# Mutating a nanobody against a bacterial SH3 domain

A leucine on one strand of the target offered a binder two things at once: a hydrophobic side chain to cover and a backbone to hydrogen bond with. It belonged to a bacterial SH3 domain from Anaerostipes hadrus, and the binder was a nanobody of 113 residues. Every structure and every effect on binding described here was computed by a predictive model, not measured.

Target sequence: MKATVCNCEKLCVRANPSKDSNVLTIIDVDTVLECELGESTDWCSITKINGIPAIGYCMSRYLKTDESNNRKEVKHG

Starting nanobody: DVQLVESGGGLVQPGGSLRLSCAASESISSKYAMAWYRQGPGEQRELVAVIKNDGSTDYADSVKGRFTISRDNAKNMVYLLMSNLRPEDTAVYYCNRNAVGPWGQGTQVTVSS

The two are predicted to dock like this:
């Protein structure tokens, strides 16, 4: 799925879906990703950064998706 | 502020070997994951190999068993040892920080008889 970095100026891309794992790279707000949700919904597995193949994990809370944007009116907290 | 310079490409026959080098202007190879990419004519840039901060590696299926990524943090160098080269390995090869930041000019690898 496509997602965009939001709610932060910079986001860590990590080796594993854990805040304790190594940071592979850092990406800026508004960076466009392709990613997949894992078994945990807290982390996304990255497949592309700005259309270029890449690896790593980032926290889902800092991503907005086309589906997430379309479902904003349905999601109630 | 970071520069990446690829070298070691050339013309080689099928079955041959080459070692590519990537010189970084700073110690980025110890801070971040580093990767080799390649791009053939009219193709999109493809991820070939990754070496992570902890030294672990991953490879595209098309190059597994033939290519080896490594690095020397003391020299700020990343390497790609390519063995048993095939015509489909023909491409411009780039090193990069996991698709982020500036790209170098790349180094041409041509596998042809």

Numbering runs sequentially along each chain, not by an antibody scheme. In the starting model, that leucine, target Leu24, lay against Tyr32 and Ala33 from the nanobody's first binding loop (CDR1) and Lys52 from CDR2. CDR3 reached target Thr25, Ile49, Ile52, Ala54 and Ile55, while the nanobody's framework residues Tyr37 and Trp103 also met target Ile52.

Each trial applied script-chosen mutations to the best nanobody so far, called the reference. Mutations carried forward only when their design became the new reference.

Trial 1. Ala33Phe in CDR1 came with Lys52Arg and Asp58Asn in CDR2. Ala33 and Lys52 had rested on target Leu24, Ala33 also sharing a backbone hydrogen bond with it; Asp58 had no lasting partner. Computed binding went down sharply. The model could not place the nanobody reliably, perhaps because a phenyl ring crowded the paired backbones.

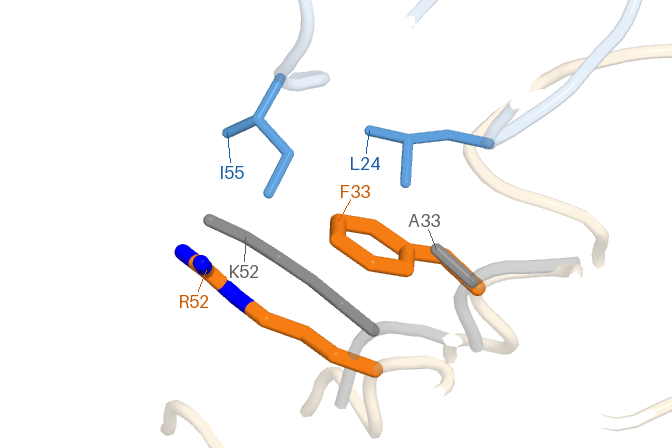
Ala33Phe and Lys52Arg near target Leu24 and Ile55, with old side chains gray, new ones orange and target residues blue. These views use one predicted model apiece and draw its polar contacts as dashes; some don't hold up in repeat predictions, and the text doesn't count them.

Trial 2. Asp54Lys and Asp58Glu in CDR2 joined Asn98Leu in CDR3. Asp54 had grazed target Asn22, and Asp58 was unengaged. Asn98 had met target Thr25 and Ala54 and hydrogen bonded to the Ile55 backbone. Predicted affinity was higher, and this design became the reference. Leu98 gave up that bond to lie against target Leu24 and Ile55, Lys54 settled on target Asn22, and Glu58 brushed target Ile55, while Val100 left target Thr25. Burying hydrophobic surface plausibly helped, though no mutation was tested alone.

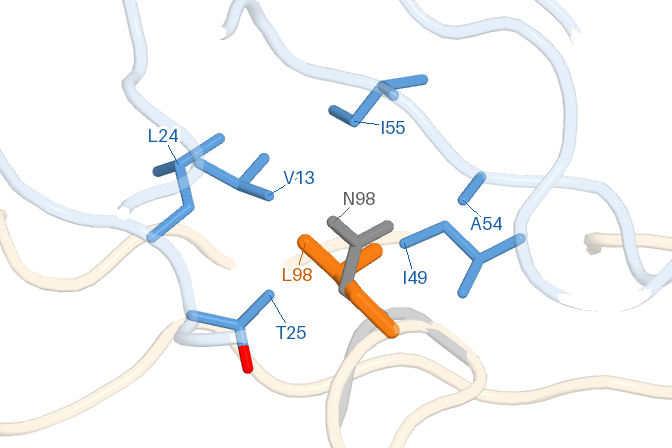
Asn98Leu among target Leu24, Thr25, Ala54 and Ile55.

Trial 3. Lys52Ala, Lys54Asn and Ala99Gly trimmed residues that had contacted target Leu24, Asn22 and Ile52, respectively. The set was predicted to weaken binding. All three replacements made only glancing contact. Asn53 and Arg97 lost hydrogen bonds to target Val23 and Thr25, and extra packing around target Pro53 and Ala54 apparently did not compensate.

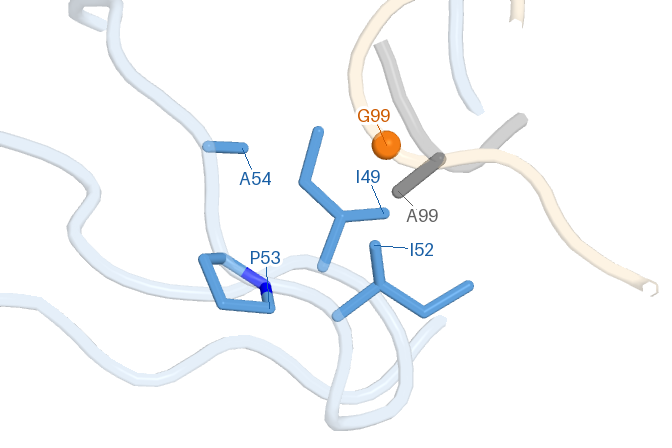
Ala99Gly beside target Ile49, Ile52, Pro53 and Ala54.

Trial 4. Tyr32Trp, Asn53His and Leu98Val altered all three loops. Tyr32 had covered target Leu24 through Ile26, Asn53 had hydrogen bonded to the target's Val23 backbone, and Leu98 had bridged target Leu24 and Ile55. Predicted affinity was much lower, with no dependable bound structure. Larger rings may have crowded the strand while valine fell short.

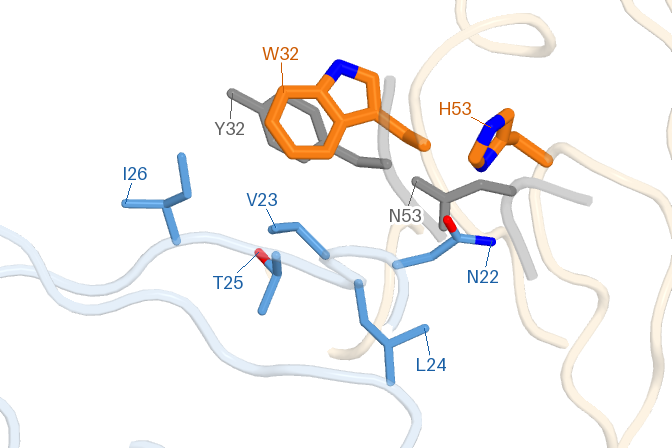
Tyr32Trp and Asn53His along target Asn22 through Ile26.

Trial 5. Lys54His, Glu58Arg and Leu98Phe changed the residues lying on target Asn22, skimming Ile55 and spanning Leu24 and Ile55, respectively. Computed binding dropped steeply. No clear arrangement emerged, so it is only a guess that phenylalanine was too broad for leucine's space.

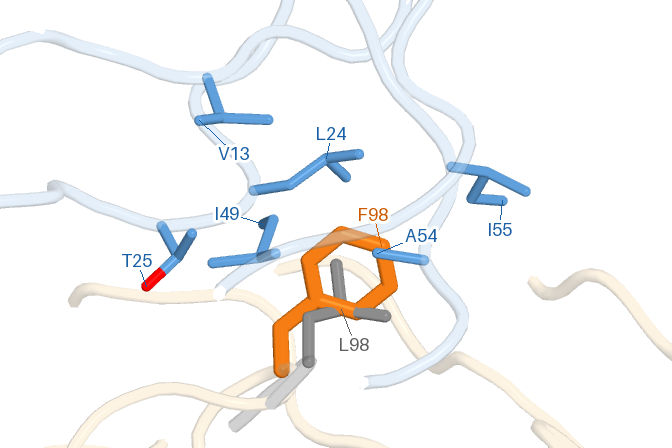
Leu98Phe near target Leu24, Thr25 and Ile55.

Trial 6. Ala33Val, Leu98Asn and Ala99Leu were combined. Ala33 had paired with target Leu24, Leu98 had touched target Leu24 and Ile55, and Ala99 had met target Ile52. Together they were predicted to weaken binding greatly, and the nanobody's position became uncertain. Both alanine sites may have lacked room, and asparagine put a polar amide back at a hydrophobic patch.

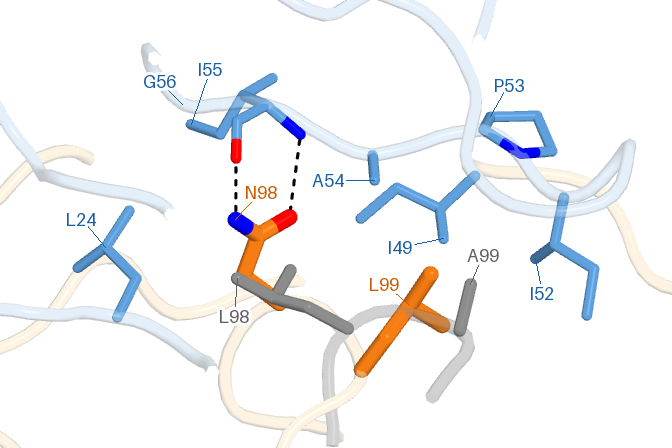
Leu98Asn and Ala99Leu with target Leu24, Ile52 and Ile55.

Trial 7. CDR2 received Lys52Tyr, Lys54Asp and Glu58Asn, where the old residues had touched target Leu24, Asn22 and, faintly, Ile55. Predicted affinity was far lower. Tyr52 reached both target Leu24 and Ile55, but Asp54 only grazed target Asn22 and Asn58 held no regular contact. Those small losses hardly explain the drop; removing two positive charges may have mattered.

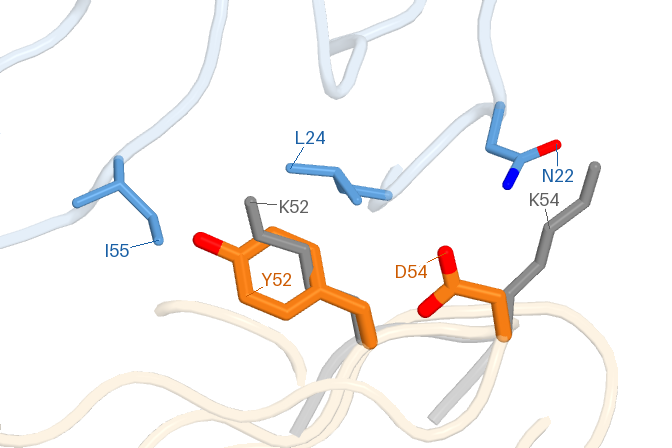
Lys52Tyr and Lys54Asp facing target Asn22, Leu24 and Ile55.

Trial 8. Ala33Gly, Asn53Asp and Lys54Gly replaced partners of target Leu24, the Val23 backbone and Asn22, in that order. Computed binding fell a long way. Gly33 kept its backbone hydrogen bond but no longer packed against target Leu24. Asp53 exchanged its hydrogen bond for contact with target Asn22, which Gly54 scarcely reached. Lost packing and more flexible loops were plausible costs.

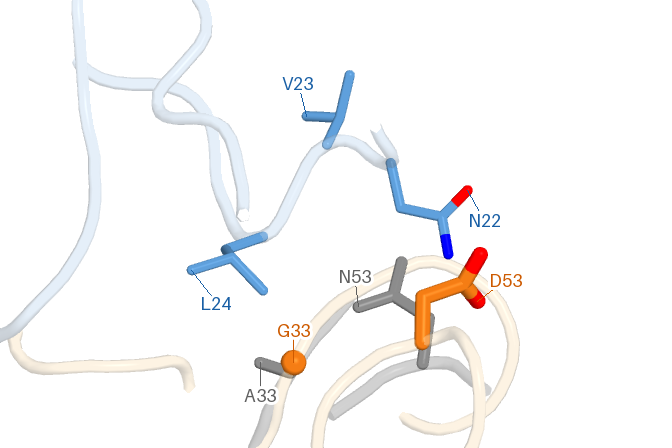
Asn53Asp and Ala33Gly beside target Asn22, Val23 and Leu24.

Trial 9. Lys31Glu and Tyr32His in CDR1 accompanied Leu98Met. Lys31 had skimmed target Val23, Tyr32 had covered target Leu24 through Ile26, and Leu98 had met target Leu24 and Ile55. The combination was predicted to weaken binding substantially. Met98 added target Ala54 and Glu31 stayed peripheral, but His32 retained only target Leu24, and Arg97 lost its bond to target Thr25. Poorer coverage of the strand may have outweighed the gains.

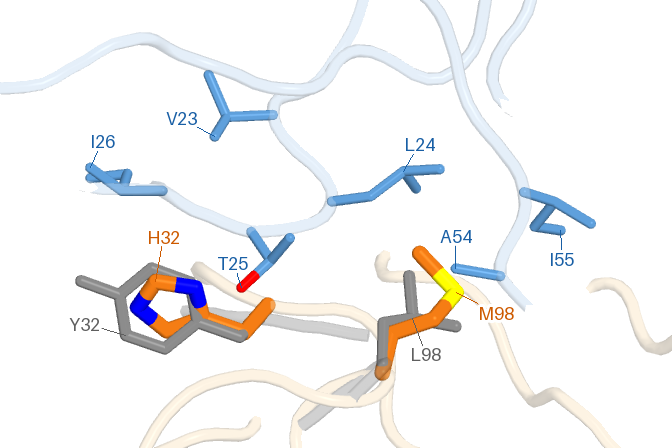
Leu98Met and Tyr32His near target Leu24, Thr25, Ile26 and Ile55.

Trial 10. Val50Leu in CDR2 came with Arg97Tyr and Val100Gln in CDR3. The valines had leaned on target Ile55 and Ile49, while Arg97 had hydrogen bonded to target Thr25 and the Ile26 backbone. Predicted affinity was much lower, and the modelled complex was unreliable. Losing arginine's hydrogen bonds and making a hydrophobic contact polar could both have hurt.

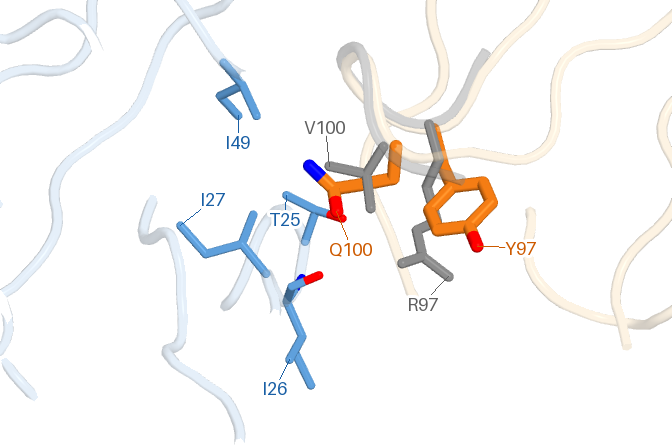
Val100Gln and Arg97Tyr by target Thr25, Ile26 and Ile49.

Trial 11. Val50Gln, Leu98Gly and Ala99Pro replaced residues that together had covered target Leu24, Ile52 and Ile55. Computed binding went down heavily, without a settled placement. The set probably stripped hydrophobic cover from target Ile55, and proline may have distorted CDR3.

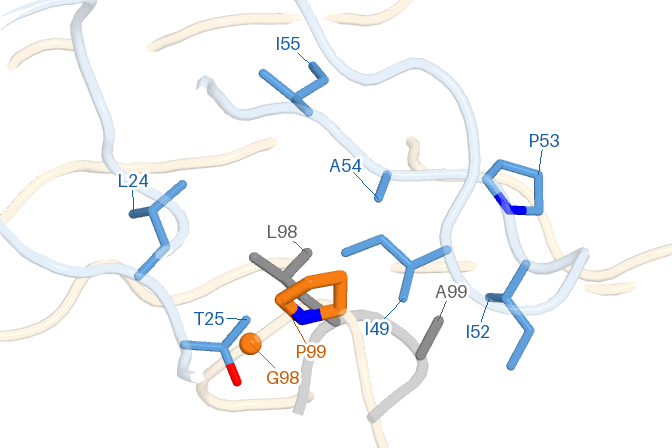
Ala99Pro and Leu98Gly near target Leu24, Ile52 and Ile55.

Trial 12. Ser29Phe in CDR1 joined Lys52Ala and Lys54Asn. Ser29 had no consistent target contact, while the lysines had rested on target Leu24 and Asn22. These mutations were predicted to strengthen binding, and the design became the reference. Phe29 stayed unengaged, and Ala52 and Asn54 touched the target only lightly. Elsewhere, Leu47 and Leu98 gained target Ala54, Glu58 closed on target Ile55, and Asn53 hydrogen bonded to target Asn22 instead of Val23. Trial 3 had made the same lysine replacements, so the difference lay in adding Phe29, keeping Ala99, or both. No direct contact explained a benefit from Phe29.

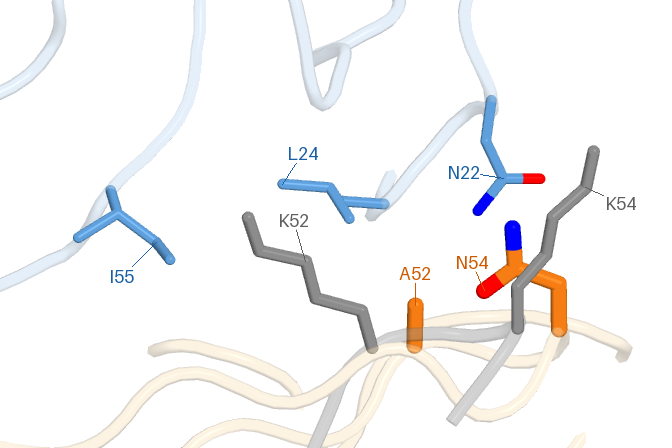
Lys52Ala and Lys54Asn facing target Asn22, Leu24 and Ile55.

Trial 13. Ala52Tyr, Asn53Leu and Arg97Leu came next. Ala52 had brushed target Asn22 and Leu24, while Asn53 and Arg97 had hydrogen bonded to target Asn22 and Thr25. Predicted affinity was far lower. The new contacts could not be trusted, but leucine side chains cannot make either bond, a likely cost.

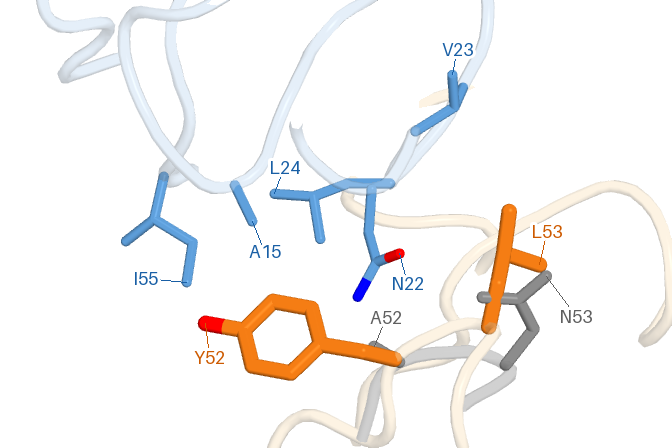
Ala52Tyr and Asn53Leu beside target Asn22, Val23 and Leu24.

Trial 14. Asn53Asp and Asn54Asp changed the residues bonding to and grazing target Asn22, and Ala99Leu enlarged a partner of target Ile52. Computed binding dropped sharply, leaving no credible complex. Adjacent negative charges may have unsettled CDR2, or leucine may have crowded CDR3.

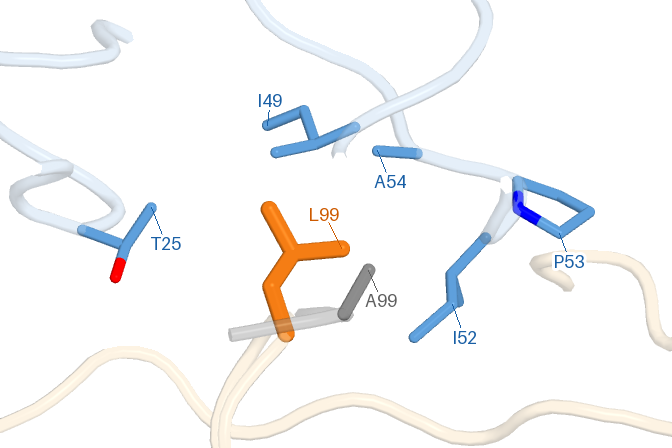
Ala99Leu near target Ile49, Ile52 and Pro53.

Trial 15. Asn54Leu, Arg97Tyr and Val100Arg altered a light touch on target Asn22, a hydrogen bond to Thr25 and packing against Ile49. The trio was predicted to weaken binding considerably. Leu54 lay against target Asn22 and Arg100 bonded to the target's Ile26 backbone, but Tyr97 only skimmed target Thr25. The new contacts apparently could not replace those lost at target Thr25 and Ile49.

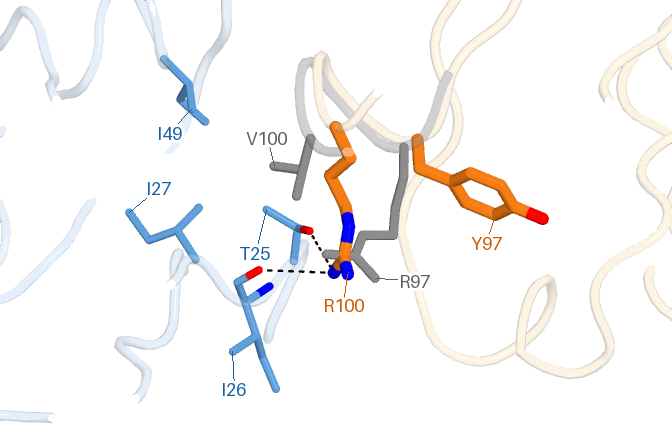
Val100Arg and Arg97Tyr with target Thr25, Ile26 and Ile49.

Trial 16. Asn54Asp, Glu58Asp and Leu98Asn were made together. Asn54 had grazed target Asn22, Glu58 had reached target Ile55, and Leu98 had covered target Leu24, Ala54 and Ile55. Predicted affinity was much lower, and the binding geometry was unresolved. As in trial 6, asparagine was probably a poor substitute for leucine at this nonpolar patch.

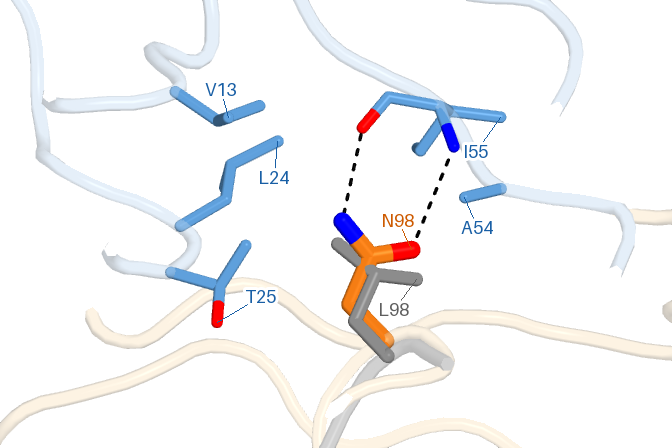
Leu98Asn among target Leu24, Ala54 and Ile55.

Trial 17. Ala33Val, Ala52Pro and Ala99Thr replaced three alanines: one paired with target Leu24, one brushing target Asn22 and Leu24, and one against target Ile52. Computed binding fell steeply. The model found no convincing fit, possibly because branched side chains at 33 and 99 needed more room than a methyl group.

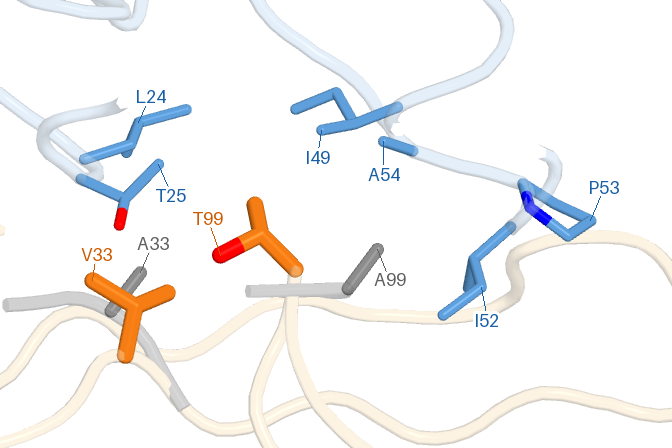
Ala99Thr and Ala33Val near target Leu24 and Ile52.

Trial 18. Val50Ile, Ala52Pro and Arg97Ser changed residues that had leaned on target Ile55, skimmed Asn22 and Leu24, and bonded to Thr25. They were predicted to weaken binding greatly. All three replacements kept those contacts, and CDR3 gained others, including a hydrogen bond from the Ala99 backbone to target Asn50. However, Leu47 and Leu98 left target Ala54, and Glu58 left target Ile55, suggesting a costly shift away from that loop.

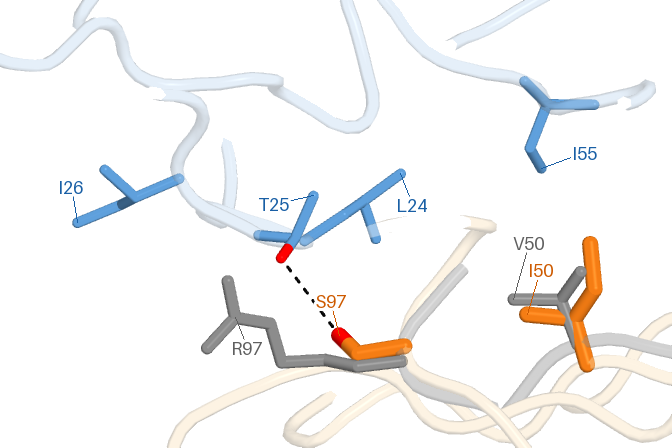
Arg97Ser and Val50Ile beside target Thr25, Ile26 and Ile55.

Trial 19. CDR3 received Arg97Leu, Leu98Phe and Val100Leu. Arg97 had bonded to target Thr25, Leu98 had covered target Leu24, Ala54 and Ile55, and Val100 had met target Ile49. Predicted affinity was far lower, with no trustworthy structure. Extra bulk and a missing hydrogen bond were possible causes.

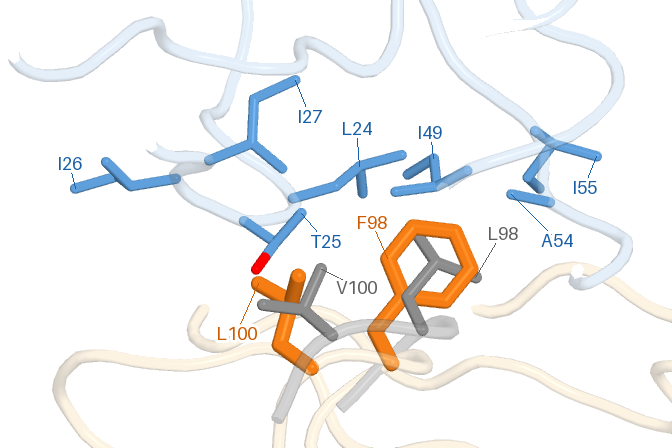
Leu98Phe and Val100Leu near target Leu24, Ile49 and Ile55.

The best design overall came from trial 12. It differed from the start by Ser29Phe, Lys52Ala, Asp54Asn, Asp58Glu and Asn98Leu, and had much higher predicted affinity and a confidently modelled interface.

Final nanobody: DVQLVESGGGLVQPGGSLRLSCAASESIFSKYAMAWYRQGPGEQRELVAVIANNGSTEYADSVKGRFTISRDNAKNMVYLLMSNLRPEDTAVYYCNRLAVGPWGQGTQVTVSS

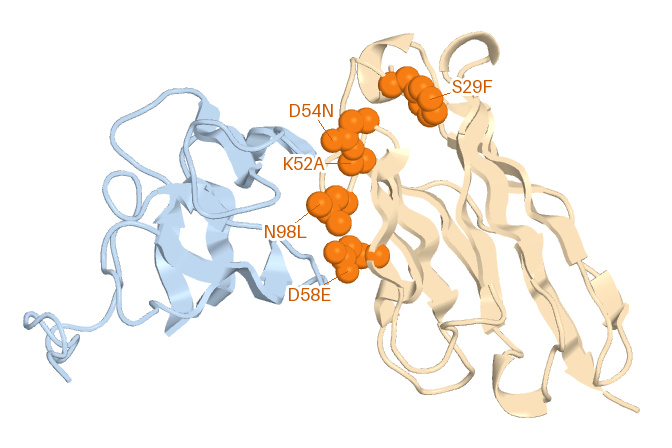
The final complex, with the target pale blue, the binder pale orange and side chains that differ from the start as orange spheres.

For this target, the predictions favored closely fitted hydrophobic cover over Leu24 and the stretch from Ile49 to Ile55. The binder's Leu98 bridged target Leu24, Ala54 and Ile55, supported by Leu47, Val50 and the long side chain of Glu58. Val100 covered target Ile49, while Ala99, Tyr37 and Trp103 surrounded target Ile52.

Along the target's Asn22 to Ile26 segment, they favored a binder with tyrosine at 32 for broad packing, alanine at 33 for close backbone pairing, and hydrogen bonding side chains such as Asn53 and Arg97. Binder positions 52 and 54 needed only light contact in the final design.

The predictions disfavored designs that enlarged or removed the methyl groups at binder positions 33 and 99, replaced Leu98, Asn53 or Arg97, or put polar residues at 50 and 100. Because mutations always came in threes, these preferences are inferences about single positions. Added contacts did not ensure higher predicted affinity when established ones were lost.